Changing a nanobody against a Nitrospinaceae glutaredoxin

The target, a glutaredoxin from Nitrospinaceae: MNQSDIKLIYFDGCPNYEVAKNLLLQSGCKFEEINQSNLPDDHAFKQYTSPTILKNGRLIVGEKMASKNGGCSLQLPSYAEFRKSLGMQAH

The starting binder, a 122-residue nanobody: QVQLVESGGGSAQPGGSLRLSCAVSGSDFVILSRGWFRQAPGKQRELVARIRVSNESTNYADSVKGRFTISRDNGWNTVYLQSNSLKPEDSAVYYCNVYAYNFGSGRFPDYWGQGTQVTVSS

Predicted starting complex, target first:
């Protein structure tokens, strides 16, 4: 069973969250949503931009910042690269 | 790059039903919403029904509430409009719509089908 650990990291009010969520939904992926607004200030996930997608701890969408408050930005690979990162066929 | 194929239009009697379908194909986009619009002769194109992908919330024109239902397949490849209790005023060209993020342009375009005629006799 090749179940992946996929996390969608975001904060409340980031309009780009919906793009990342829909990307995962339309890919048929199971994923955990992590709302940064609910996390303590020193939490490691606070370092990520919203939205960020991690697969097994590896960043495939978004960006990890050196400081907290990464902001709301849409940092997407190409669609082909995204699907490859998920282990999916191009079809 | 994005292709929309509509089907299911045609003629109906008042009180009848039609089921419209719209399949989307292509790559390099993420669907944000799917919808149906219509345009009767001499009138502006109007929203009929829309469904948001992220939470499946729906929005219907007042004129079709309770009679029309938008639905989708599991993959969001096809959306449907079940159109019941049809009236002559429902006669129009029906257009399916995709509101999406386009990876190539980085923009949020609307994509439109060619339209399918629905005619409800008086």
């Amino acid at each position: 069973m090749n179940q992946s650990d996929i996390k969608l990291i975001y904060f409340d009010g980031c309009p780009n969250y919906e793009v990342a969520k829909n990307l995962l939904l339309q890919s048929g992926c199971k994923f955990e949503e992590i709302n940064q607004s609910n996390l303590p200030d020193d939490h490691a996930f606070k370092q990520y931009t919203s939205p960020t997608i991690l697969k097994n701890g590896r960043l495939i969408v978004g960006e990890k910042m050196a400081s907290k408050n990464g902001g709301c930005s849409l940092q997407l690979p190409s669609y082909a690269e995204f699907r490859k990162s998920l282990g999916m066929q191009a079809h | 790059q994005v292709q929309l194929v509509e089907s299911g239009g045609g003629s109906a009697q008042p009180g009848g039903s039609l089921r419209l379908s719209c399949a989307v194909s292509g790559s390099d986009f993420v669907i944000l919403s799917r919808g149906w619009f219509r345009q009767a002769p001499g009138k502006q194109r109007e929203l009929v029904a829309r469904i948001r992908v992220s939470n499946e919330s729906t929005n219907y024109a007042d004129s079709v509430k309770g009679r029309f239902t938008i639905s989708r397949d599991n993959g969001w490849n096809t959306v449907y409009l079940q159109s019941n209790s049809l009236k002559p005023e429902d006669s129009a060209v029906y257009y399916c719509n995709v509101y999406a993020y386009n990876f190539g342009s980085g923009r949020f375009p609307d994509y439109w089908g060619q339209g399918t005629q629905v005619t409800v006799s008086s």

The target site combines helical residues E18, V19, K21, N22, L23, L25, Q26 and Y79 with loop residues L74, L76, P77 and S78. Numbering runs sequentially along each chain, not by an antibody scheme. All structures and binding effects here are computed predictions, not laboratory measurements.

Each candidate is made from, and compared with, the best design so far, called the parent sequence. Every change is in the binder.

Q: What happens with S to N at position 27, L to P at 32, S to G at 54 and Y to R at 101?

A: This candidate is predicted to impair binding severely, and no reliable pose emerges. Binder L32 and Y101 previously covered target V19, and S54 hydrogen-bonded to target E18. Proline may distort CDR1, and arginine brings charge to a hydrophobic patch, but no single cause is isolated.

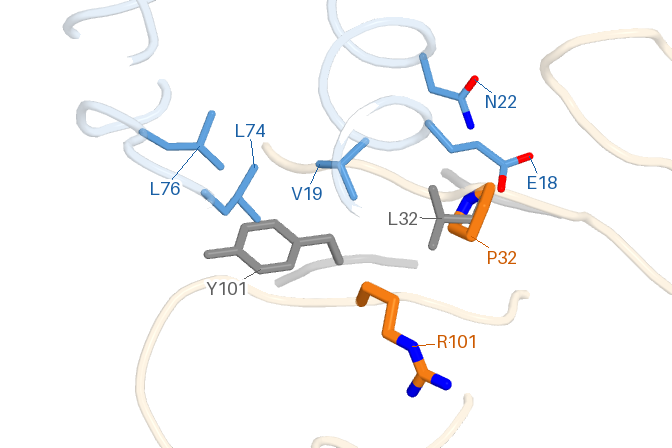
Changes Y101R and L32P laid onto the parent pose near target E18, V19 and L74, with old side chains gray, new ones orange and target residues blue. The close-ups each come from a single predicted structure, whose polar contacts are dashed; a bond that most other predictions lack is treated as absent in the text.

Q: How about S to T at position 27, D to S at 28, L to E at 32 and S to Q at 54?

A: These too are predicted to impair binding greatly, leaving the pose uncertain. Binder L32 lay against target E18, V19 and N22, so a glutamate there might be repelled by E18.

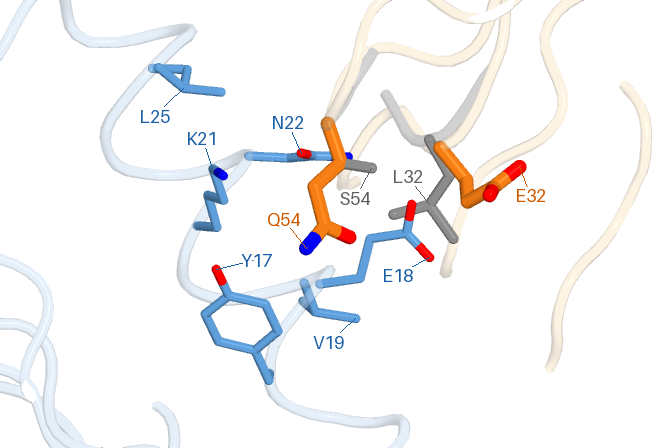
S54Q and L32E laid onto the parent pose near target E18, V19 and N22.

Q: What follows from I to L at position 31, N to D at 55, F to M at 103 and R to G at 107?

A: Predicted binding is about the same, so the parent sequence stays. Binder L31 retains the backbone hydrogen bonds to target N22 and Q26. In CDR3, M103 keeps target L76 and Y79 but loses L23. Positions 55 and 107 make no consistent contact before or after.

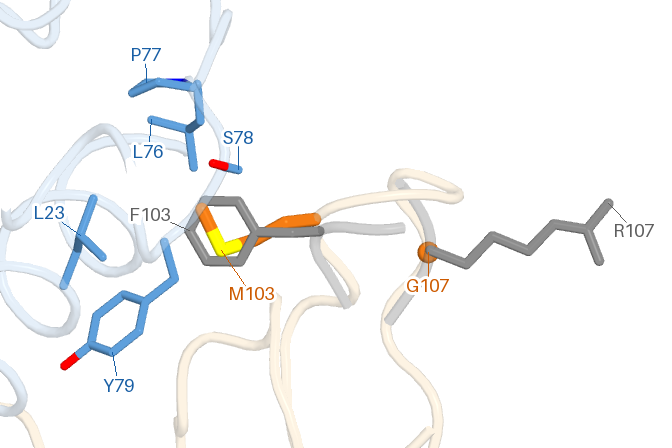
F103M and R107G, with target L23, L76 and Y79.

Q: What does V to L at position 30 do?

A: It is predicted to impair binding. This CDR1 side chain adds target V19 and Q26 to its contacts with N22 and L23, but binder I31 loses its backbone hydrogen bond to N22. The extra bulk may displace the loop.

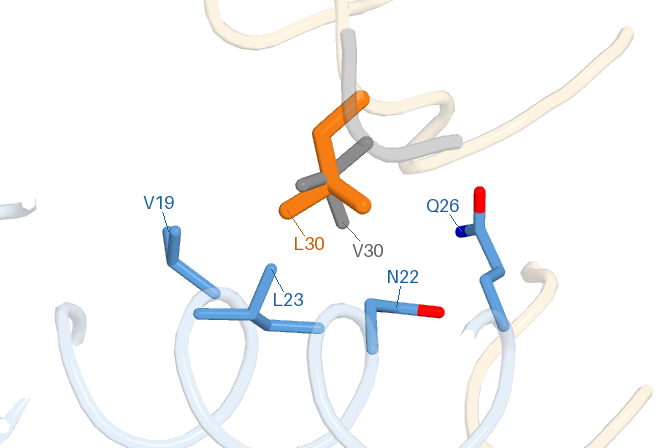
V30L, with target V19, N22, L23 and Q26.

Q: And L to A at position 32?

A: The change is predicted to impair binding. Leucine rested on target E18, V19 and N22, whereas alanine only grazes N22. Binder V30 picks up V19, apparently without making up for the lost surface.

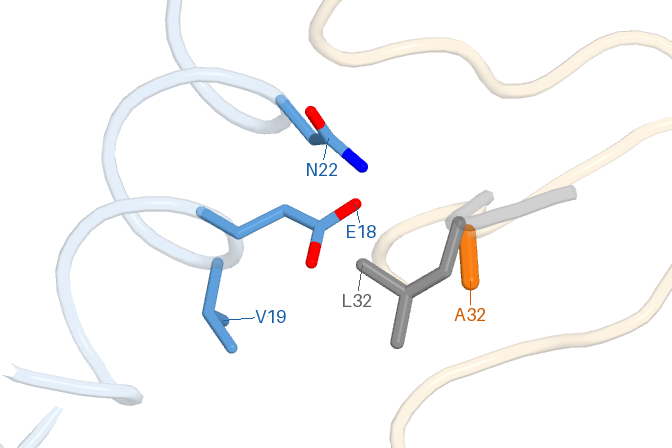
L32A, with target E18, V19 and N22.

Q: What comes of V to W at position 53, in CDR2?

A: Tryptophan is predicted to improve binding and enters the parent sequence. Valine sat against target N22, while the ring only brushes N22 and L25. The benefit may be indirect: binder D28 now meets target Y79, binder W76 meets Q26, and binder F103 meets S78.

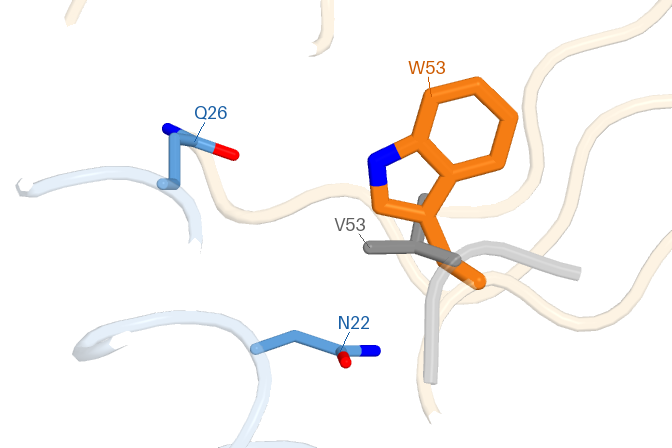
V53W, with target N22 and Q26.

Q: What about F to L at position 29, R to L at 52, W to M at 53 and Y to D at 101?

A: Together they are predicted to impair binding sharply, with no dependable pose. Leucine cannot replace binder R52's salt bridge to target E18, and aspartate is a poor match for target V19, L74 and L76, which Y101 covered. Either loss could contribute.

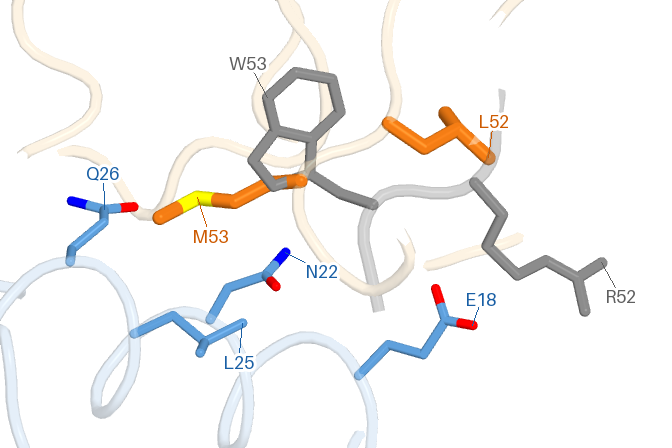
W53M and R52L, with target E18, N22, L25 and Q26.

Q: How does F to M at position 103 fare alone?

A: It is predicted to leave binding essentially unchanged and is not kept. Methionine, hydrophobic but flexible, holds target L76, S78 and Y79 while giving up L23. Binder V30 gains V19, and D28 trades packing on Y79 for a hydrogen bond to its backbone.

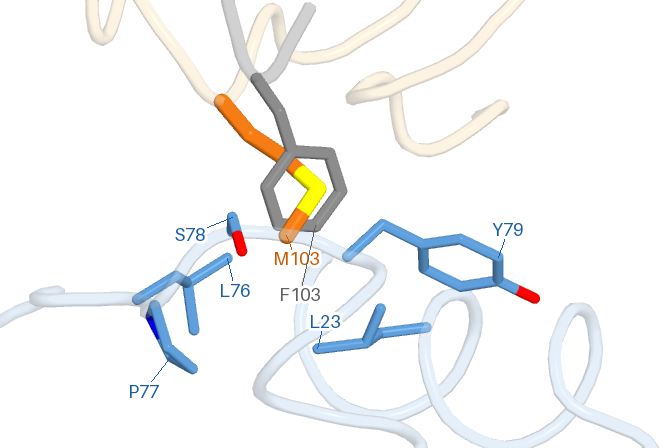
F103M, with target L23, L76, S78 and Y79.

Q: What if L to H at position 32 accompanies F to M at 103?

A: The pair is predicted to impair binding heavily, and the pose becomes unreliable. Since M103 alone is tolerated, suspicion falls on histidine, which replaces leucine's nonpolar contact with target E18 and V19 in this parent sequence.

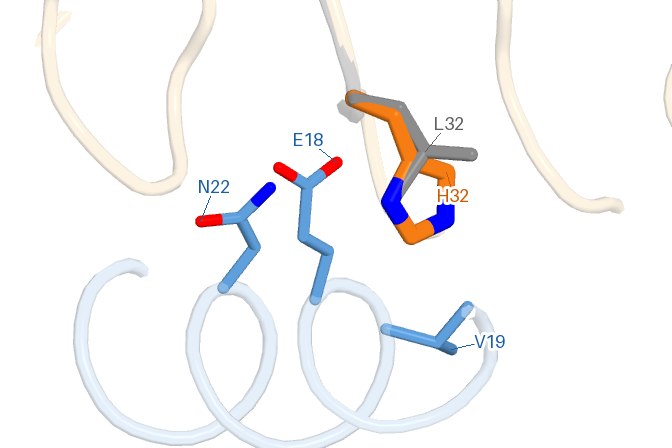
L32H laid onto the parent pose near target E18, V19 and N22.

Q: What if F to R at position 108 accompanies F to M at 103?

A: This pair is predicted to improve binding, and both changes are carried forward. Binder position 108, in CDR3, exchanges packing on target V19 for a hydrogen bond to N16, while M103 contacts L23, L76 and Y79. As M103 alone makes little difference, arginine probably supplies the gain in this setting.

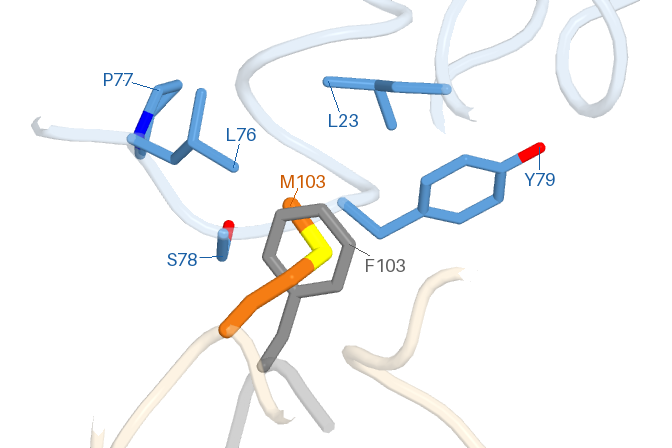
F103M, with target L23, L76 and Y79.

Q: What does L to H at position 32 do by itself?

A: It is predicted to impair binding drastically. Binder L32 lay against target V19, and with histidine no trustworthy pose is found. In this background, the polar ring appears to be a poor substitute.

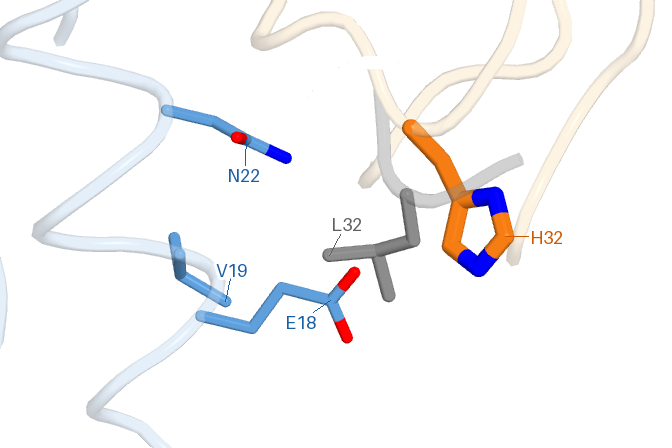
L32H, with target E18, V19 and N22.

Q: What results from W to V at position 53 and S to I at 54?

A: Predicted binding hardly moves, and neither change is kept. Binder V53 settles against target N22 and L25, and I54 swaps serine's hydrogen bond to E18 for packing on Y17, E18 and K21. Binder R52 loses its salt bridge, so nonpolar gains may be offsetting polar losses.

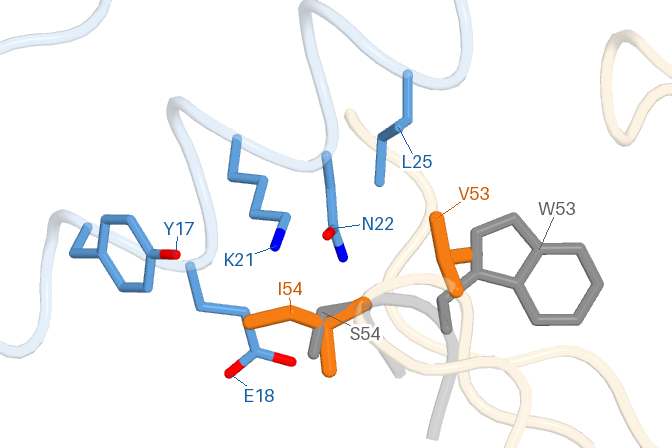
S54I and W53V, with target Y17, E18, K21, N22 and L25.

Q: What happens with L to H at position 32, W to V at 53, R to F at 108 and P to V at 109?

A: The combination is predicted to improve binding and becomes the parent sequence. Binder V53 contacts target N22 and L25, but H32 leaves V19 and only skims E18 and N22. F108 gives up the N16 hydrogen bond for a faint touch on V19, and position 109 has no steady contact either way. These contacts do not explain the gain. Both earlier histidine candidates carried W53, R108 or P109 in some combination, so its effect evidently depends on the surrounding residues.

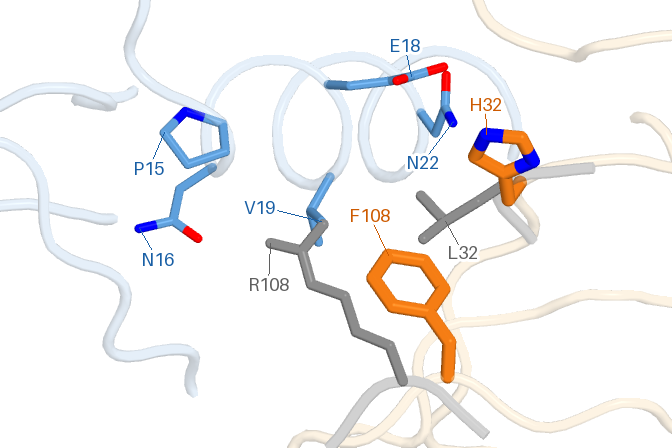
L32H and R108F, with target N16, E18, V19 and N22.

Q: How about R to K at position 52 and Y to I at 101?

A: They are predicted to impair binding. Lysine preserves the salt bridge to target E18, but isoleucine keeps only V19, losing tyrosine's reach to L74 and L76. That makes position 101 the likelier cause, though it is not isolated.

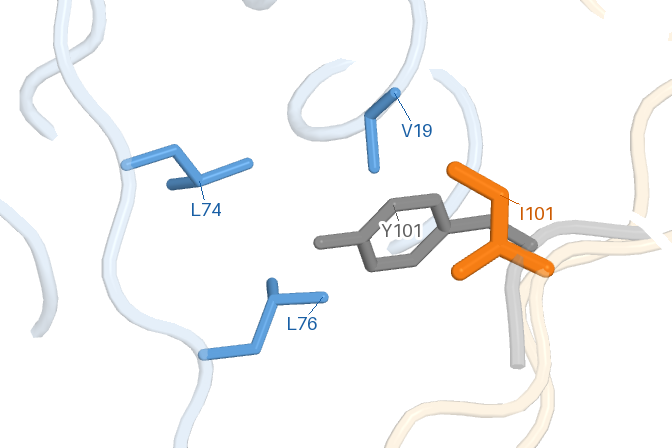
Y101I, with target V19, L74 and L76.

Q: What follows from H to L at position 32 and N to D at 55?

A: These changes are predicted to impair binding. Leucine regains packing on target E18 and V19, and position 55 still makes no steady contact. However, binder V53 loses target L25, and S54 loses a backbone hydrogen bond to N22, suggesting that CDR2 shifts. Either change could be responsible.

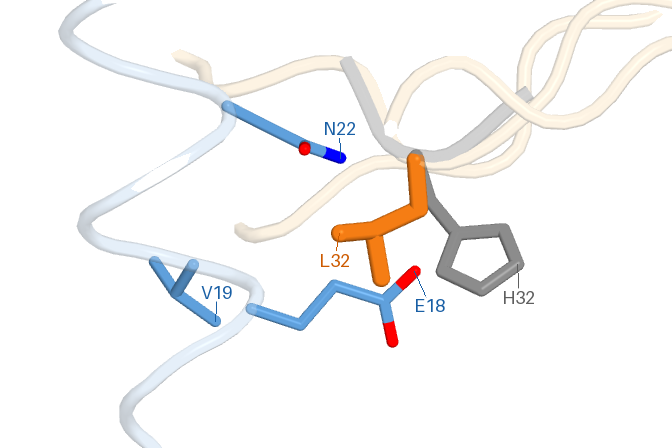
H32L, with target E18, V19 and N22.

Q: And M to L at position 103?

A: Leucine is predicted to impair binding. It keeps target L76 and S78 but loses Y79, which both methionine and phenylalanine touch. The shorter, branched side chain probably lacks the reach.

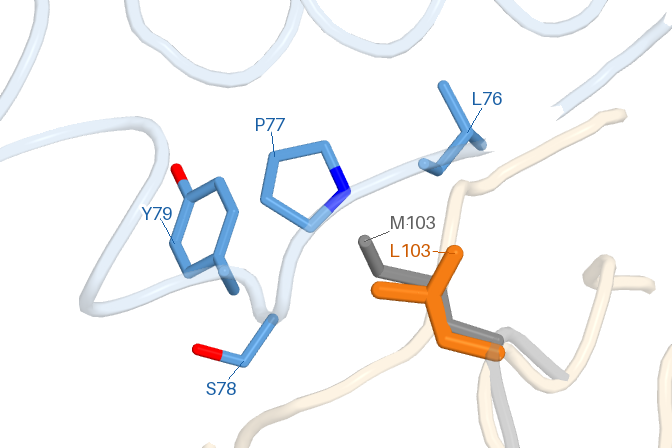
M103L, with target L76, S78 and Y79.

Q: What comes of R to H at position 52, V to S at 53, Y to M at 101 and F to W at 108?

A: The candidate is predicted to impair binding profoundly, and its pose is unresolved. It replaces the binder's partners for target E18, for N22 and L25, and for V19, L74 and L76 all at once, so the losses may compound.

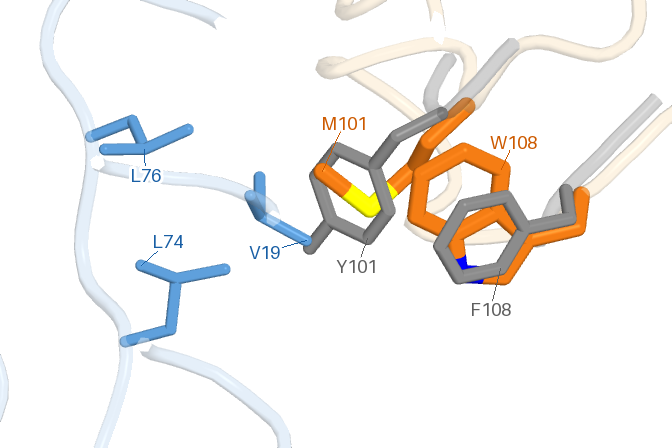
F108W and Y101M laid onto the parent pose near target V19, L74 and L76.

The best design overall differs from the start by L to H at position 32, F to M at 103 and P to V at 109. It is predicted to bind far better than the start, with a confidently modelled interface.

Its sequence: QVQLVESGGGSAQPGGSLRLSCAVSGSDFVIHSRGWFRQAPGKQRELVARIRVSNESTNYADSVKGRFTISRDNGWNTVYLQSNSLKPEDSAVYYCNVYAYNMGSGRFVDYWGQGTQVTVSS

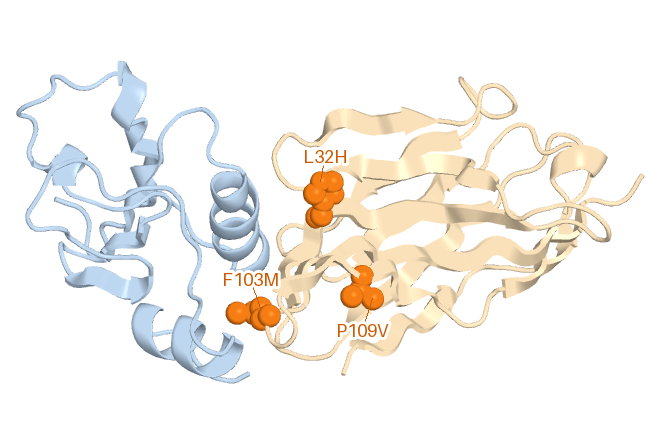
The final complex, with the target pale blue, the binder pale orange and side chains that differ from the start as orange spheres.

The predictions favor a binder that grips the target helix with CDR1 and CDR2 and covers the adjoining hydrophobic patch with CDR3. In CDR1, they favor a compact valine at 30 against target V19, N22 and L23, backbone hydrogen bonds from 29 and 31 to the N22 and Q26 pair, and D28 bonding to the backbone of Y79. In CDR2, target E18 is served by a positive charge at 52 and a hydrogen-bonding serine at 54, with valine at 53 against N22 and L25. In CDR3, they favor tyrosine at 101 spanning target V19, L74 and L76, and a long hydrophobic side chain at 103 that reaches Y79.

They disfavor leucine at 30 or 103 and alanine at 32. Every candidate replacing Y101 fares worse, although always alongside other changes. Histidine at 32 is favored only in the company of V53, F108 and V109, so it should not be transferred alone.